The target is a DUF7683 domain-containing protein.

Target sequence: MKHVMMGVPQGEDFASFEKEIPVSVADLKPIMGWVKDDDCVYDYRLTAEQISAIEQLCSLELPKNFELFLTCNA

Starting nanobody, numbered sequentially along the chain: QVQLQESGGGVVGPGGSLRLACAFSGRIASINVKAWFRQTPGEERDFVAAITRFSGRTSYGDFVEGRFTITRDNAKNTVNLQMNFLKPEDTADYYCAAMRKYGPTVYDIYWGQGTQVTVSS

Backbone model:
Amino acid sequence: MKHVMMGVPQGEDFASFEKEIPVSVADLKPIMGWVKDDDCVYDYRLTAEQISAIEQLCSLELPKNFELFLTCNA
Amino acid sequence: QVQLQESGGGVVGPGGSLRLACAFSGRIASINVKAWFRQTPGEERDFVAAITRFSGRTSYGDFVEGRFTITRDNAKNTVNLQMNFLKPEDTADYYCAAMRKYGPTVYDIYWGQGTQVTVSS
Repeated sequence: MKHVMMGVPQGEDFASFEKEIPVSVADLKPIMGWVKDDDCVYDYRLTAEQISAIEQLCSLELPKNFELFLTCNA
Repeated sequence: QVQLQESGGGVVGPGGSLRLACAFSGRIASINVKAWFRQTPGEERDFVAAITRFSGRTSYGDFVEGRFTITRDNAKNTVNLQMNFLKPEDTADYYCAAMRKYGPTVYDIYWGQGTQVTVSS
């Protein structure tokens, strides 16, 4: 299971940022509020707090001025 | 900020078919789920169908029983609901919805004006 960050620049309709992030479902569960087993397979828009938590977890910096979404590739 | 425009509602006999469409415009960069709901007078809006923006996952209300199909066209920013084998119980106002979903139960939702579907004997 691959977790992918998708980014749509503000004011645009199409994603122009795509990055696989090296995390597990267990790592993401408290950040995303997932409870059911299949919660992780859907698309979620990220809040500033969720973005910050993922940046800390992965020691990475995500782009500014994008609408960021966490998605999953099976 | 998000504009939704439904079309395709009408009157049909039992067992008939209709195809609803919804066009999305405005500040749609943050929208990650598109959906249909329905409402009869004096009742709460019932979930009909949803589709996710990137993964394309679909979900349906239990009453759909395989009769409806939601599809999307991300290039045209539209979503459609194909409704087959319609029953009088399907008579309702059908609302297109755009969702900014952050978690399983945490979301913002924007509504269209609705389009009437009437299934008459």

All structures and binding outcomes here are computed predictions, not assay measurements.

## Mutant 1

With S55L, R57M and Y102L, predicted binding weakens sharply. In the starting binder, CDR2's S55 hydrogen-bonds to target D43 and R57 rests against target V41 and Y42, while CDR3's Y102 lies along target R45, L46 and T47. The substitutions remove a hydroxyl, a charge and an aromatic ring together. The mutant has no reliable pose, so its new contacts are unknown.

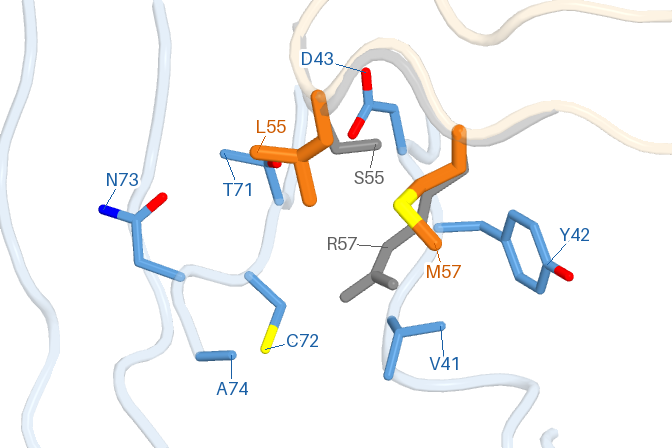
S55L and R57M overlaid on the earlier pose near target V41, Y42 and D43, with old side chains gray, new ones orange and target residues blue. Throughout, dashed lines are the polar contacts of just the one model drawn; the text follows the consensus of the predictions, so the two can differ.

## Mutant 2

Binding is evaluated for F54E, S55P and R57L, which are predicted to hurt it badly. The binder's F54 sits against target M6, D43 and F69, and its backbone hydrogen-bonds to D43. Glutamate would put a negative charge beside that aspartate, and proline at 55 cannot donate a backbone hydrogen bond. Either could matter, but no dependable complex emerges.

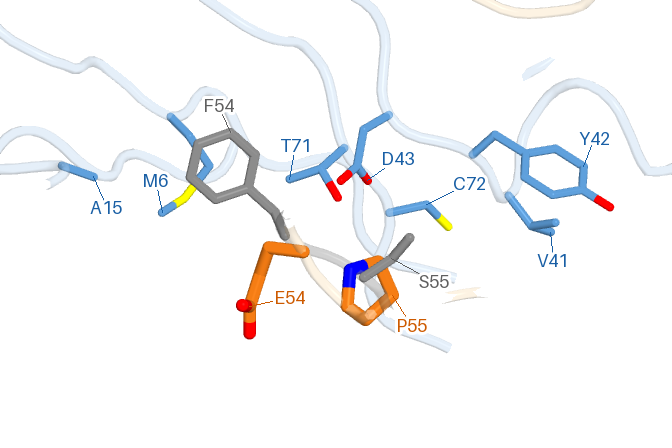
F54E and S55P overlaid on the earlier pose near target M6, Y42 and D43.

## Mutant 3

My read on S30K, F54W and K101A: probably a large loss in predicted affinity. Binder S30 only grazes target R45, E67 and F69, whereas K101 leans on target Y44 and pairs backbones with R45. Alanine gives up that long side chain, and tryptophan may crowd the space F54 fills. With placement uncertain, these remain guesses.

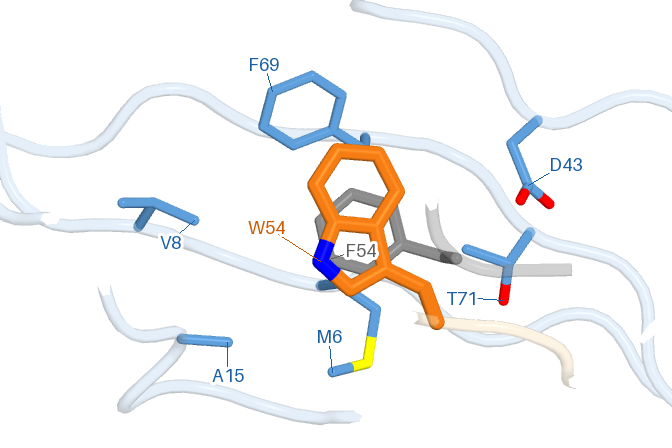
F54W with target M6, V8, D43 and F69.

## Mutant 4

The R57W, K101Y and Y102Q variant, set against the running best, is a far weaker predicted binder. It adds bulky rings where flexible binder side chains meet target V41, Y42 and Y44, and removes the ring lying along target R45 to T47. No trustworthy pose shows which change matters.

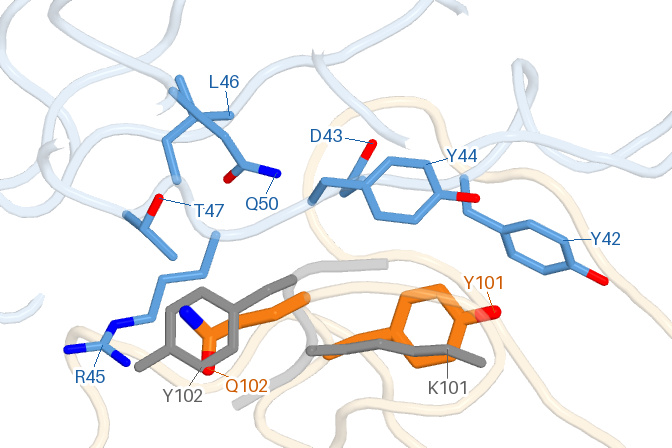
Y102Q and K101Y with target Y44, R45 and T47.

## Mutant 5

For F54V, S55Y and G103P, the prediction is strongly unfavorable. Valine offers target M6 and F69 less surface than phenylalanine, and tyrosine replaces the small serine bonded to target D43. Proline stiffens CDR3 where glycine brushes target M32 and Y44. The modelled placement is too doubtful to separate these effects.

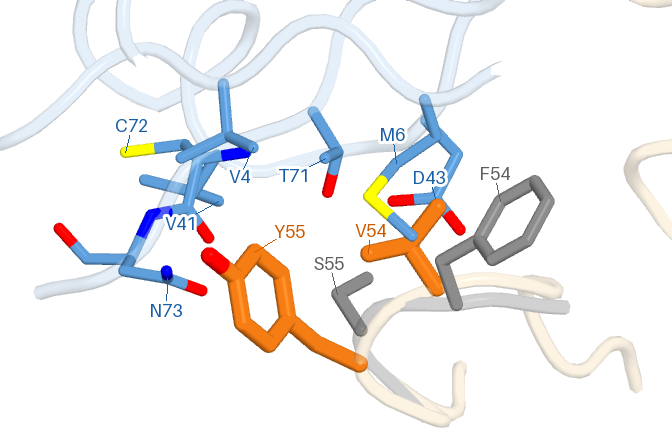
F54V and S55Y overlaid on the earlier pose near target M6, D43 and T71.

## Mutant 6

Within the binder, T52N greatly decreases predicted affinity. T52, in CDR2, rests against target D43. Asparagine trades a branched side chain for a longer amide, which these particular surroundings apparently do not accommodate. Without a credible pose, the contacts cannot say why.

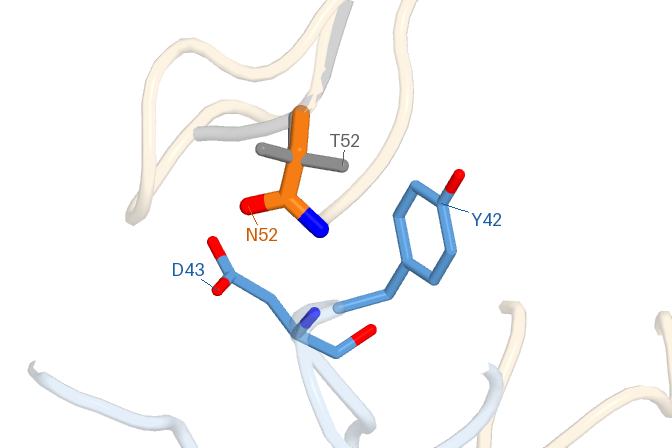
T52N overlaid on the earlier pose beside target Y42 and D43.

## Mutant 7

With S30L, R57G and Y102K, modelled binding falls steeply. Leucine adds bulk at a marginal contact, and glycine removes the binder side chain that meets target V41 and Y42. Lysine at 102 could be repelled by target R45. No convincing pose results, and the starting design remains the running best.

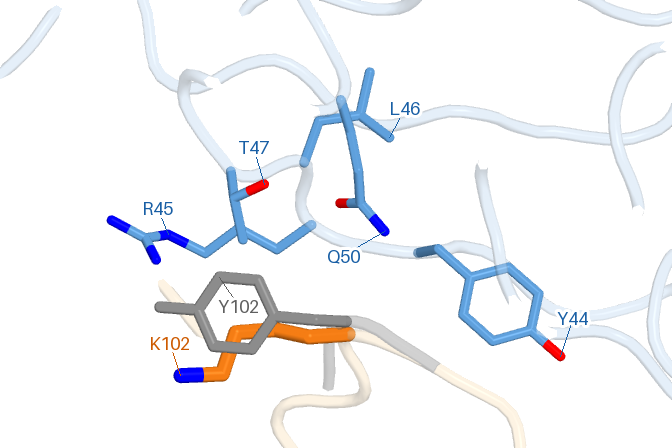
Y102K with target R45, L46 and T47.

## Mutant 8

Binding is evaluated for G103S, which is predicted to help. Like glycine, the serine only skims target M32 and Y44. Its neighbors shift, however: binder P104 gains contact with target Y44, while binder Y102 loses target L46. Serine may therefore act by shaping CDR3. G103S is carried forward into the running best.

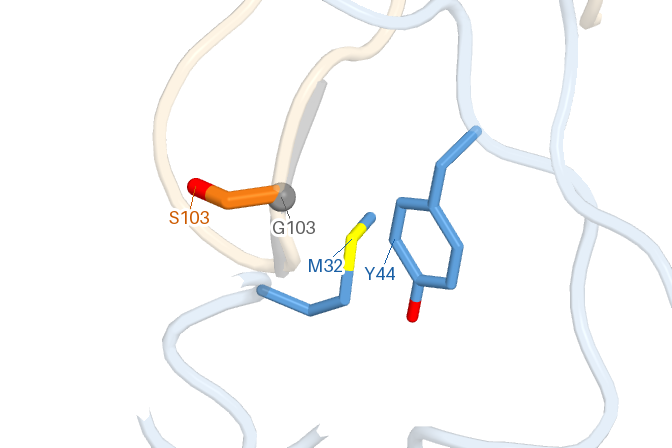
G103S with target M32 and Y44.

## Mutant 9

My read on N32A, S55Y and K101L: predicted affinity is probably much lower. The binder's N32, in CDR1, hydrogen-bonds to the backbone of target D43 and touches F69, while S55 also bonds to D43. Replacing both may loosen the hold on that aspartate in this setting. Leucine could preserve the backbone bond from binder 101 to target R45, but there is no reliable pose to check.

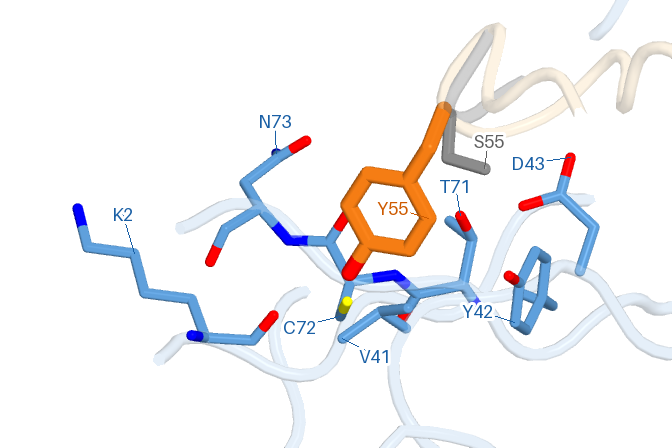
S55Y overlaid on the earlier pose near target D43, T71, C72 and N73.

## Mutant 10

The V106T variant, set against the running best, is predicted to bind about equally well. Neither valine nor the similarly sized threonine makes lasting target contact from this CDR3 position. Binder R100 now lies near the like charge of target R45, with no evident net cost. The substitution is not kept.

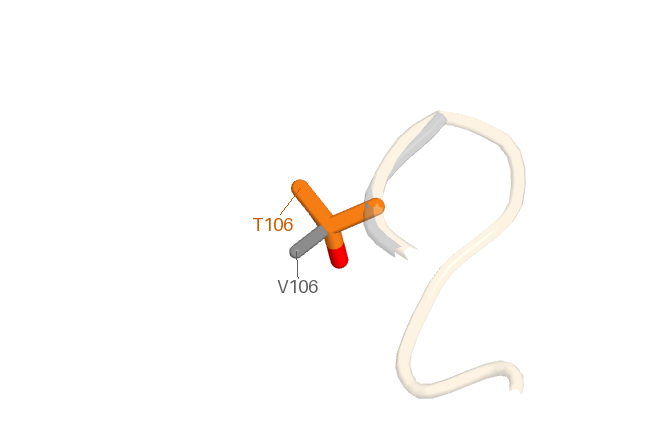
V106T, with no target residue close enough to be drawn.

## Mutant 11

For N32A, T52N and S55Y, the computed effect is very unfavorable. All the replaced binder residues meet target D43: N32 and S55 through hydrogen bonds, and T52 by nestling against it and Y42. Remodelling them together may be too disruptive in this background, though the uncertain pose leaves that unresolved.

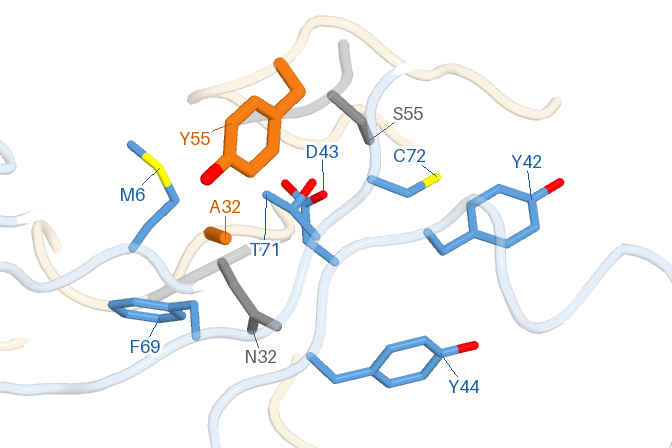
S55Y and N32A overlaid on the earlier pose near target D43, F69 and T71.

## Mutant 12

Within the binder, A29S, S55Y and K101L increase predicted affinity. Y55 gives up serine's bonds to target D43 and reaches the target's strands, hydrogen-bonding to E18 and lying against T71, C72 and N73. L101 keeps the backbone bond to target R45 and adds nonpolar contact with Y42 and Y44. S29, like the alanine before it, touches the target only lightly.

Elsewhere, binder F54 gains target V8 and binder S59 bonds to target Y42, while binder N32 trades its hydrogen bond with D43 for simple contact. Mutant 9 shares S55Y and K101L, so retaining N32, adding S29, or both evidently matters. All three substitutions join the running best.

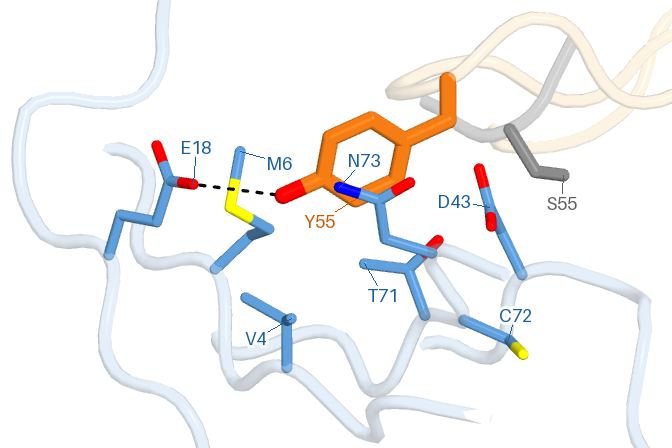
S55Y with target E18, T71, C72 and N73.

## Mutant 13

With I28T, N32A and T52N, predicted binding improves. Binder N52 keeps threonine's contacts with target Y42 and D43 and adds hydrogen bonds to the backbone of V41 and D43, a job well suited to an amide. A32 retains target D43 and F69 and gains Y44. T28 grazes target D13, where isoleucine had no steady contact. Binder S29 now bonds to target E67, and binder R57 to the backbone of target V41.

T52N fares badly alone in mutant 6, as does the combination with N32A in mutant 11. The surrounding substitutions plausibly let the amide find its partners, though no single change can take the credit. This mutant becomes the running best.

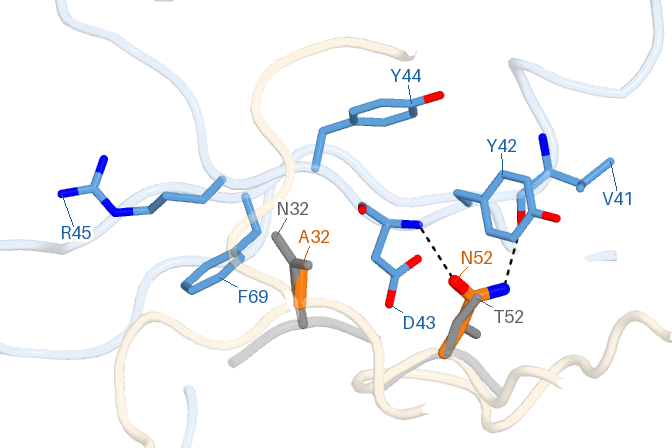
N32A and T52N with target V41, Y42, D43, Y44 and F69.

## Mutant 14

Binding is evaluated for S29A, R57S and T105P, which are predicted to harm it severely. Alanine cannot make binder S29's hydrogen bond to target E67. Binder R57 reaches the backbone of target V41 and C72, whereas the short serine merely brushes V41. Position 105 makes no steady contact either way, although neighboring P104 loses target G33. The lost hydrogen bonds are a likely cause.

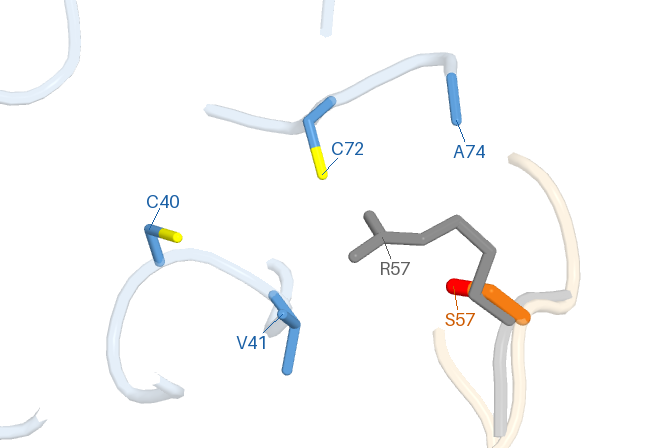
R57S with target V41 and C72.

## Mutant 15

My read on S29T, L101Y and Y102F: probably a major drop in computed affinity. Binder T29 has a hydroxyl but loses the bond to target E67. Y101 and F102 keep their predecessors' contacts, including backbone bonds to target R45 and Q50. Farther away, binder A32 loses target Y44, F54 loses target T71, and R57 loses its bond to target V41. This suggests a subtly poorer fit, but the contacts only partly explain so large a drop.

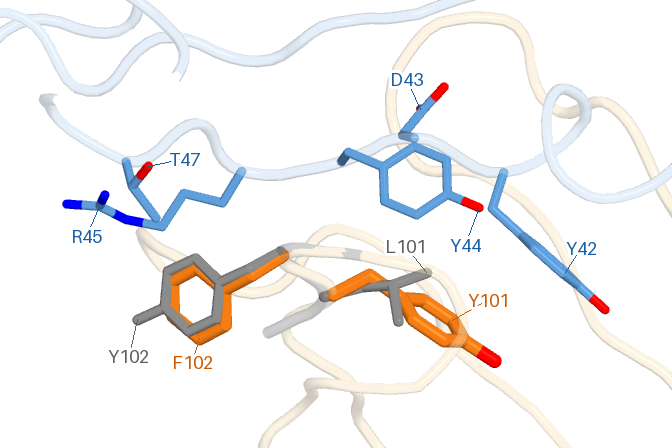
Y102F and L101Y with target Y42, Y44, R45 and T47.

## Mutant 16

The Y55T variant, set against the running best, is a weaker predicted binder. Threonine makes a backbone hydrogen bond to target D43 but gives up tyrosine's bond to target E18 and its contact with T71, C72 and N73. Binder R57 also loses its bond to target V41. This lone substitution supports the value of tyrosine here, probably because of its long reach and broad ring.

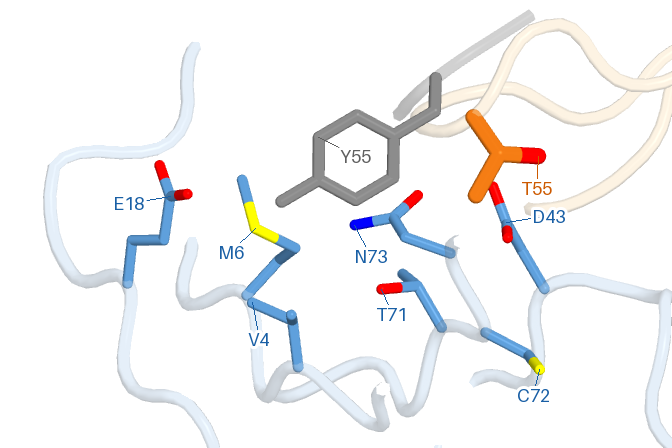
Y55T with target E18, D43, T71, C72 and N73.

## What the predictions favor

The overall best is mutant 13, which carries I28T, A29S, N32A, T52N, S55Y, K101L and G103S. It has a confidently modelled interface and is predicted to bind far better than the starting design.

Final sequence: QVQLQESGGGVVGPGGSLRLACAFSGRTSSIAVKAWFRQTPGEERDFVAAINRFYGRTSYGDFVEGRFTITRDNAKNTVNLQMNFLKPEDTADYYCAAMRLYSPTVYDIYWGQGTQVTVSS

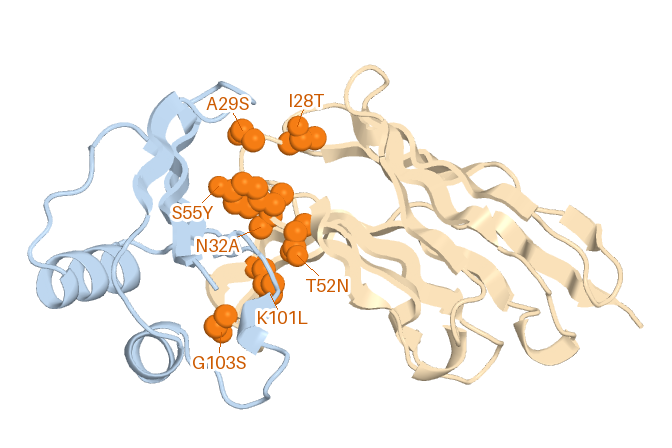
The final complex, with the target pale blue, the binder pale orange and side chains that differ from the start as orange spheres.

The predictions favor a binder that grips the target from V41 to R45 and extends onto the nearby strands. In CDR2, that means an amide at 52 and arginine at 57 to bond with the target's backbone, R53 reaching target D13, phenylalanine at 54 against target M6, V8 and F69, and tyrosine at 55 reaching target E18. In CDR1, they favor serine at 29 for target E67 and a small residue at 32. In CDR3, they favor leucine at 101 against target Y42 and Y44, tyrosine at 102 along R45 and T47, serine at 103, and P104 against target W34 and Y44.

The predictions argue against shortening binder Y55 to threonine. Every mutant replacing F54, R57 or Y102 also fares poorly, though always alongside other changes. Above all, avoid judging a substitution apart from its neighbors: N32A, T52N and S55Y are favored only in the right company.